Editing a nanobody against a Xenorhabdus DUF551 protein

The target is a DUF551 domain-containing protein from Xenorhabdus, possibly a single domain of it: MTKEIPWVNIQDRMPEKDGGFPPLCLVYYTYIGGYNQPVTGTGYDWWDTNKEQWEEHENNEVTHWCYMDDIPAP

The starting binder is a nanobody of 122 residues: EVQLVESGGRLVRTGGSLRLSCAASGFTSSNDEEGWFRQAPGKEREVVAAIYSGYISTWHADSVKGRFTISRDNAKNTVYLQMNSLKPEDTAVYYCAARAKDEGGGVPRDYWGQGTQVTVSS

Computed backbone of the complex, before any changes:
Amino acid sequence: MTKEIPWVNIQDRMPEKDGGFPPLCLVYYTYIGGYNQPVTGTGYDWWDTNKEQWEEHENNEVTHWCYMDDIPAP
Amino acid sequence: EVQLVESGGRLVRTGGSLRLSCAASGFTSSNDEEGWFRQAPGKEREVVAAIYSGYISTWHADSVKGRFTISRDNAKNTVYLQMNSLKPEDTAVYYCAARAKDEGGGVPRDYWGQGTQVTVSS
Repeated sequence: MTKEIPWVNIQDRMPEKDGGFPPLCLVYYTYIGGYNQPVTGTGYDWWDTNKEQWEEHENNEVTHWCYMDDIPAP
Repeated sequence: EVQLVESGGRLVRTGGSLRLSCAASGFTSSNDEEGWFRQAPGKEREVVAAIYSGYISTWHADSVKGRFTISRDNAKNTVYLQMNSLKPEDTAVYYCAARAKDEGGGVPRDYWGQGTQVTVSS
């Protein structure tokens, strides 16, 4: 049973346009909150392939991503 | 068979507004990405706005943020592009496009409309 999210490490590769469309991805992010504690989460975001930036997250906060279309059904 | 038909393109003056429509037919699912692209003479086609089906999540190119808005009416299976504060630089043929999976799943396919001309005069 393959219900694991197929995370891609940003160090391996970034999302690409597909048919000219900007990619929408599930992102895994981490930032340092108050008192130097890490805060982690998941969400969705668009990767702007022209600017090489996430639309809603700082690039250095996102460590892994997955195309929305690759998320396994439950 | 999936078909996309754009409408609404015309000549408008700088600062004007225009709404483009993209009527989709032949889709059996709306679970995919839809968007508006444009191509000015002598330039490559560029994506202007995108919407991921099933979400209210939208994306707009920087050149149009705050001026253009993509939206979808699921009951009519129609995608819109509301264009405000138009500039001569927005002059182009505008294409509606969708990336959709056929029934039975498999590899997504791209569908394109034939385009609608938008001309913004000084």

Numbering runs sequentially along each chain and follows no antibody scheme. The target site comprises a loop stretch from Asp18 to Pro22, strand residues Leu24, Tyr44, Trp46 and Asp48, loop residues Lys51 and Glu55, and helical Met68 and Asp69. Every structure and outcome here is a computed prediction, with no laboratory measurement behind it.

Each mutant is built on and compared with the best design so far, called the baseline. At first this is the starting nanobody, which cannot be placed on the target with confidence.

With p.Asp110Tyr, in CDR3, the nanobody is predicted to bind far more tightly. A defined complex appears, in which the tyrosine hydrogen-bonds to target Asp18 and rests against both that residue and Gly19. The old aspartate has no reliable contacts to compare, but replacing a negative charge near an acidic loop with a ring that can donate a hydrogen bond plausibly helps. This mutant becomes the baseline.

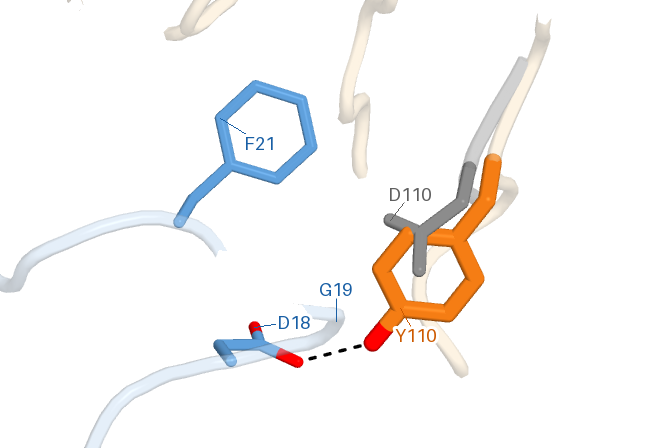
The edit p.Asp110Tyr, with the old side chain in gray, the new one in orange, and target Asp18, Gly19 and Phe21 in blue. Throughout, dashed lines are the polar contacts of just the one model drawn; the description keeps to bonds found in a majority of the models.

For p.Arg99Asn, also in CDR3, the computed call is strongly unfavorable. Arginine forms salt bridges with target Asp18 and Asp69 and lies against Asp18 and Phe21. The short, neutral asparagine only grazes the acids and leaves the ring. Binder Tyr110 gains contacts with the target loop, but these apparently cannot offset losing charge pairing and packing together. Arginine stays.

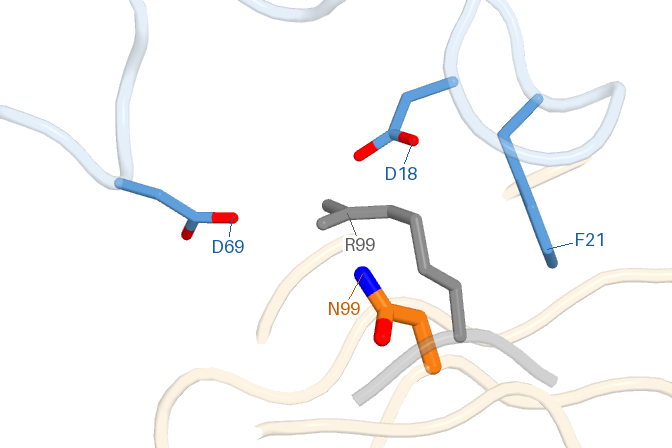
The edit p.Arg99Asn with target Asp18, Phe21 and Asp69.

In a word, the prediction for p.Glu33Thr in CDR1 is better. Glutamate lies against target Phe21 and Trp46, while threonine keeps only Phe21. Binder Ala50 trades target Pro22 for Phe21, binder Tyr52 loses a hydrogen bond to target Asp69, and binder Asp62 no longer sits near the like charge of target Asp48. Taking a carboxylate off an aromatic surface may account for the gain, since shielding a charge from water is costly. The edit is carried forward.

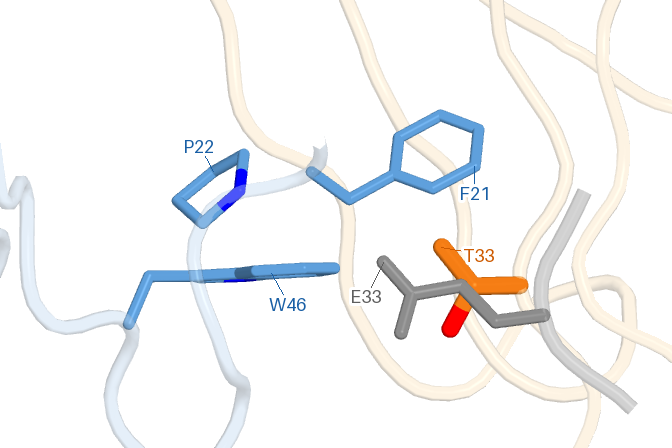
The edit p.Glu33Thr with target Phe21, Pro22 and Trp46.

If you make p.Arg99His, predicted binding goes down. Histidine merely brushes target Asp18, giving up both salt bridges and the contact with target Phe21. Being shorter than arginine and mostly uncharged at neutral pH, it probably replaces neither its reach nor its charge. The baseline stands.

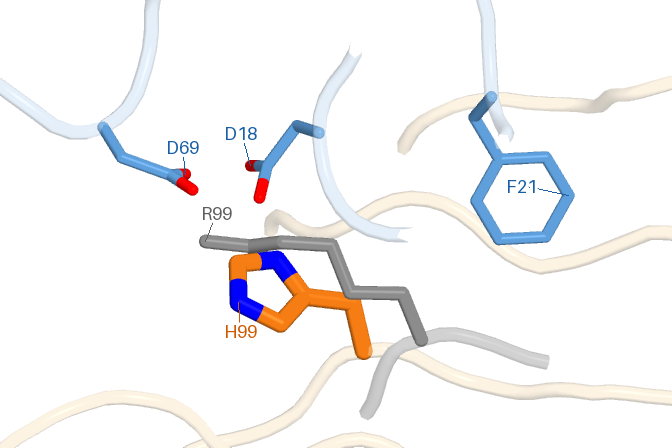
The edit p.Arg99His with target Asp18, Phe21 and Asp69.

With p.Tyr52Asp, in CDR2, the nanobody is expected to bind more loosely. Tyrosine covers a hydrophobic patch formed by target Leu24, Trp46 and Met68, and aspartate reaches only the first two. Binder Ser57 also loses target Leu24, although binder Trp59 gains target Asp48. A small charged group seems a poor match for this greasy surface, and the edit is dropped.

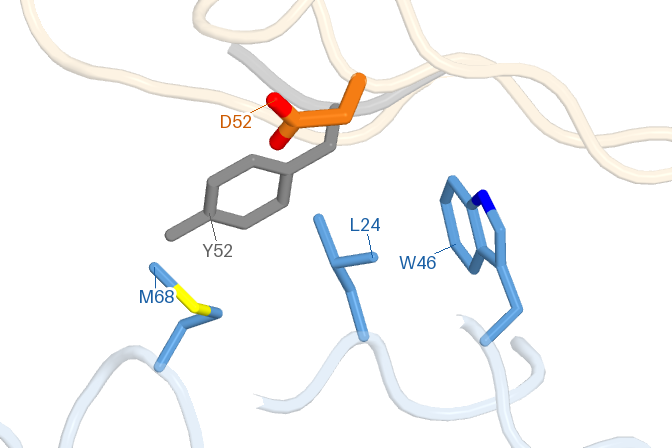
The edit p.Tyr52Asp with target Leu24, Trp46 and Met68.

The computed verdict on p.Thr33Val in CDR1 is unfavorable. Valine has nearly threonine's shape and still meets target Phe21, so the local contacts do not explain the result. Farther away, binder Ile56 and Ser57 lose target Tyr44 and Leu24, respectively, and binder Asp62 again approaches target Asp48. The hydroxyl may influence how the whole nanobody sits. Threonine is kept.

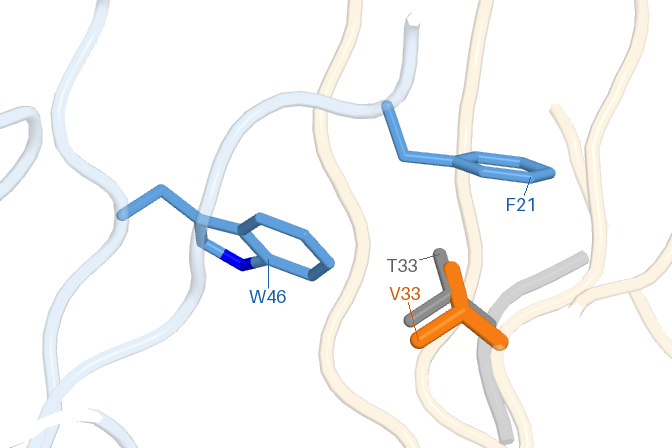
The edit p.Thr33Val with target Phe21 and Trp46.

One word sums up the prediction for p.Tyr52Phe: neutral. Phenylalanine touches target Leu24, Trp46 and Met68 just as tyrosine does. Read alongside the aspartate mutant, this suggests that the ring does the work at this CDR2 position and the hydroxyl adds little. The baseline retains tyrosine.

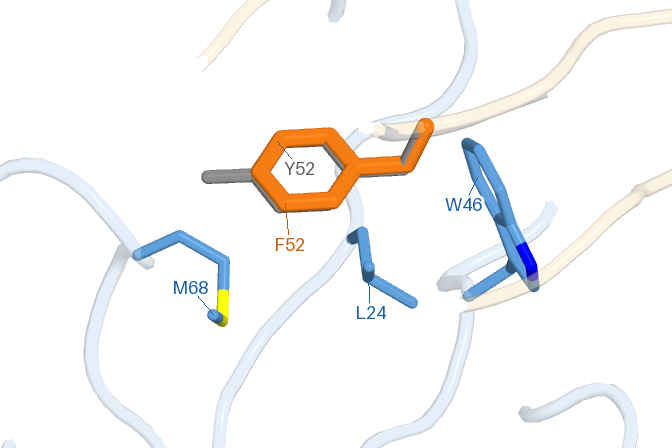
The edit p.Tyr52Phe with target Leu24, Trp46 and Met68.

If you make p.Thr58Tyr in CDR2 together with p.Arg99Tyr in CDR3, predicted binding stays about level. Binder position 58 keeps its backbone hydrogen bond to target Trp46. Binder Tyr99 loses the salt bridges but, unlike asparagine or histidine, stays against target Phe21. Binder Ala97 and Tyr110 also close in on that residue, with Tyr110 hydrogen-bonding to its backbone and releasing target Asp18, while binder Ile56 loses target Tyr44. Extra packing around the ring may compensate for the lost charge pairs, though the two edits cannot be judged separately. Neither is kept.

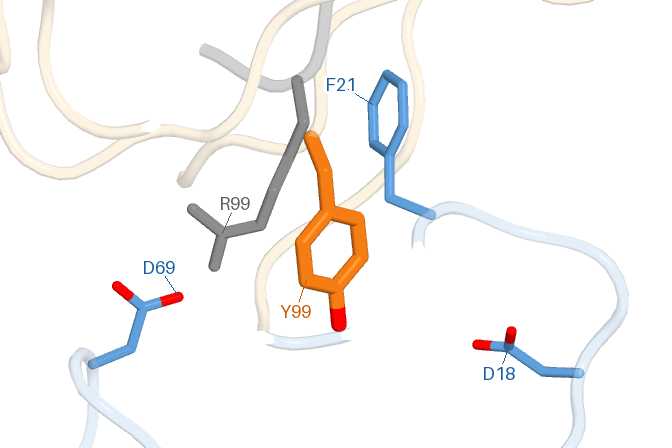
The edit p.Arg99Tyr with target Asp18, Phe21 and Asp69.

With p.Ala97Gly, at the base of CDR3, modelled binding is looser. Both residues only skim target Phe21, so their own contacts say little. However, binder Ala50 slips from target Phe21 to Pro22, hinting that the missing methyl group or a more flexible backbone changes how the target loop is seated. Alanine remains.

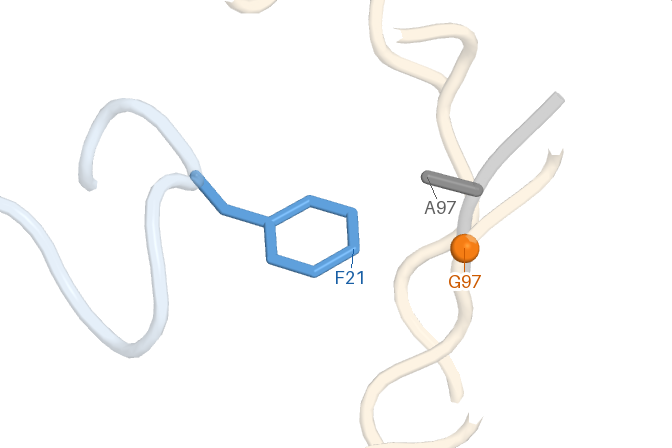
The edit p.Ala97Gly with target Phe21.

For p.Gly35Met in CDR1, the predicted effect is strongly unfavorable. Glycine lies just within reach of target Phe21, and with methionine there the nanobody can no longer be placed reliably. No new contacts can be read, but a likely inference is that the absence of a side chain leaves room for the target's ring. The edit is discarded.

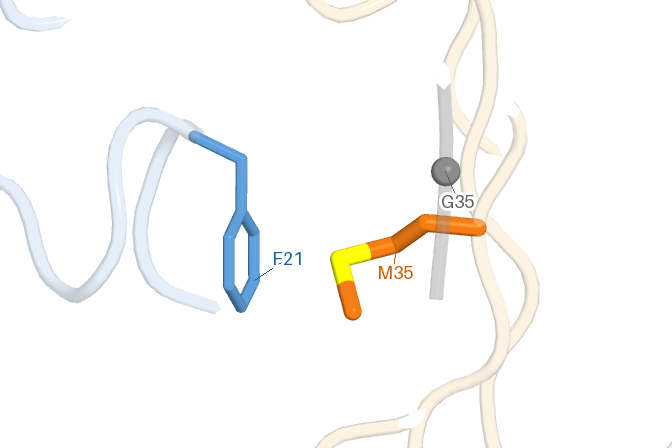
The edit p.Gly35Met with target Phe21.

In short, the CDR1 pair p.Thr33Ile and p.Gly35Lys is predicted to be far worse. Both original residues border target Phe21, and the mutant has no dependable binding arrangement. Crowding at binder position 35 would agree with the methionine result, but valine at position 33 also fares poorly, so either edit or both could be responsible. The baseline is unchanged.

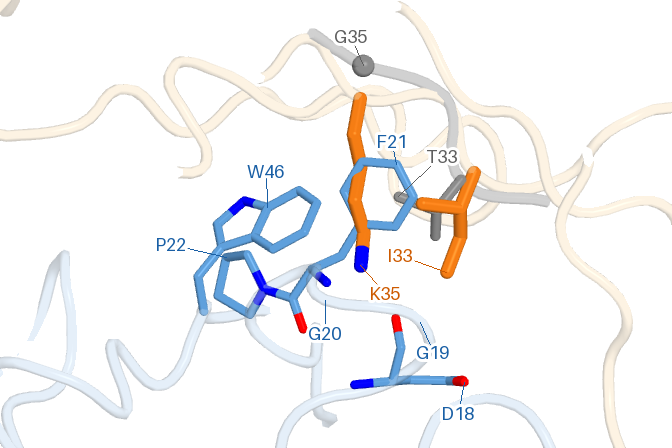
The p.Thr33Ile and p.Gly35Lys mutant laid onto the earlier design's pose, with target Asp18, Gly19, Gly20, Phe21, Pro22 and Trp46.

If you make p.Ala50Ile in CDR2, predicted binding falls sharply. Alanine touches target Phe21 and Trp46, and isoleucine keeps both and adds Pro22. Binder Tyr110 also gains target Phe21. In the framework, binder Asp62 stops packing against target Lys51, and binder Lys65 moves away from that same lysine. The bulkier, branched side chain may wedge the surfaces out of alignment, a reminder that added contacts need not mean a better fit. Alanine is retained.

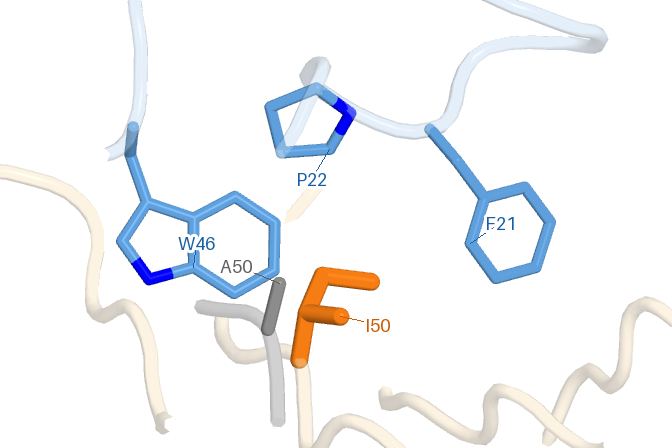
The edit p.Ala50Ile with target Phe21, Pro22 and Trp46.

With p.Ala97Val in CDR3, the nanobody is predicted to bind much like the baseline. Valine presses against target Phe21, which alanine hardly reaches, but binder Arg99 loses its own contact with that ring. Binder Thr33 gains target Trp46, binder Ser57 loses target Leu24, and binder Trp59 gains target Asp48 while losing a hydrogen bond to Glu55. The gains and losses appear to cancel, and the edit is not adopted.

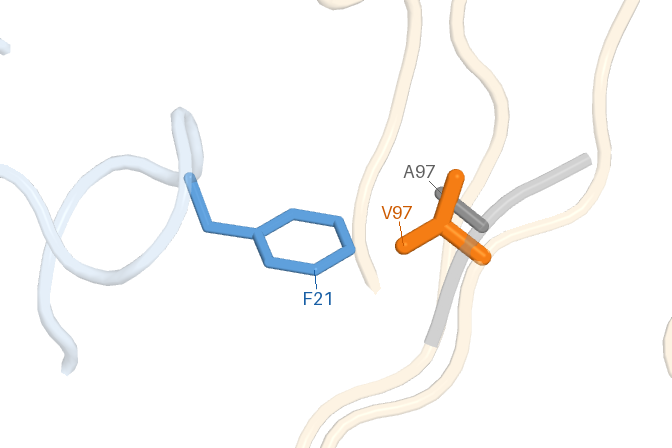
The edit p.Ala97Val with target Phe21.

For p.Tyr55Leu with p.Ile56Gly, neighbors in CDR2, the computed call is favorable. Beforehand, binder Ile56 touches target Tyr44 and binder Tyr55 has no lasting partner. Afterward, the leucine takes over that contact and the glycine makes none. Binder Thr33 gains target Trp46 and binder Trp59 gains target Asp48, while binder Ser57 loses target Leu24. Glycine may let the loop turn so that leucine meets the aromatic ring comfortably, but the credit belongs to the pair. Both edits enter the baseline.

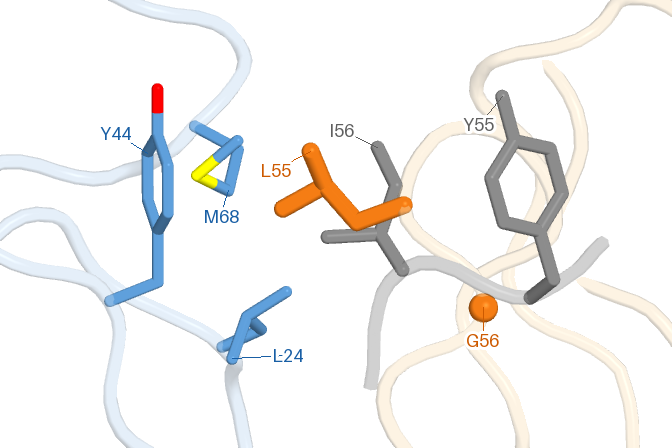
The edits p.Tyr55Leu and p.Ile56Gly, with the old binder laid onto the new pose beside target Leu24, Tyr44 and Met68.

The word for the predicted effect of p.Gly105Thr in CDR3 is neutral. Neither residue makes a persistent contact with the target, which probably explains why the added side chain matters so little. Glycine stays.

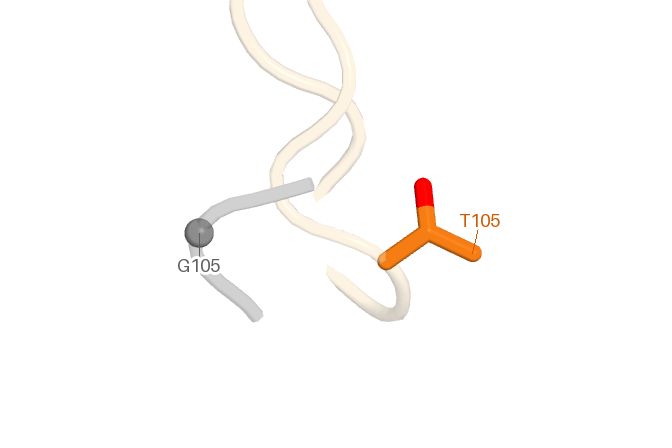
The edit p.Gly105Thr, with the old binder laid onto the new pose and no target residue near enough to draw.

If you make p.Glu34Met in CDR1, modelled binding goes down. Both residues have only marginal contact with target Phe21, and the contacts offer no explanation for the decline. Glutamate is kept.

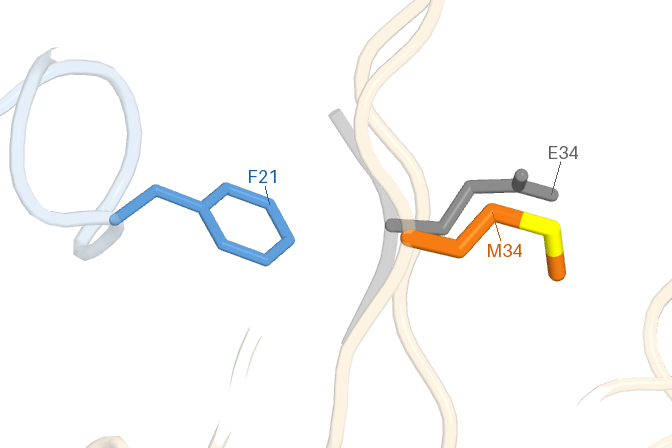
The edit p.Glu34Met with target Phe21.

The best design overall carries p.Glu33Thr, p.Tyr55Leu, p.Ile56Gly and p.Asp110Tyr. It has a confidently modelled interface and is predicted to bind far better than the start.

Its sequence is: EVQLVESGGRLVRTGGSLRLSCAASGFTSSNDTEGWFRQAPGKEREVVAAIYSGLGSTWHADSVKGRFTISRDNAKNTVYLQMNSLKPEDTAVYYCAARAKDEGGGVPRYYWGQGTQVTVSS

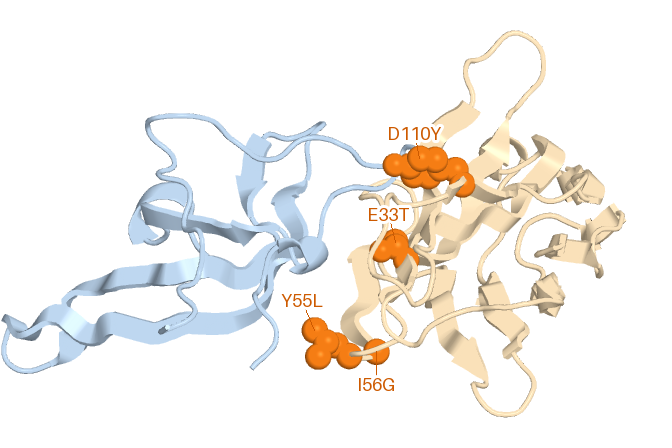
The whole final complex, with the target in pale blue, the binder in pale orange, and side chains that differ from the start as orange spheres.

The predictions favor a binder that surrounds target Phe21 without crowding it. That means threonine at binder position 33, glycine at 35, alanine at 50, and alanine or valine at 97, with framework Phe37 and Val47 supporting the same target loop. For the acidic residues nearby, they favor binder Tyr110 against target Asp18 and binder Arg99 bridging target Asp18 and Asp69, with binder Lys101 also pairing with the latter. Tyrosine at 99 is tolerated, at least alongside tyrosine at 58.

Across the target's strands, the predictions favor an aromatic ring at binder position 52, and leucine at 55 paired with glycine at 56. Binder Ser57, the Thr58 backbone and Trp59 engage target Trp46, while binder Asp62 and Lys65 form salt bridges with target Lys51 and Glu55, although no mutant isolates their contributions. The binder changes to avoid, by these predictions, are bulk at 35 or 50, an acid at 33, 52 or 110, and a residue at 99 that gives up both charge pairing and ring contact, along with valine at 33, methionine at 34 and glycine at 97.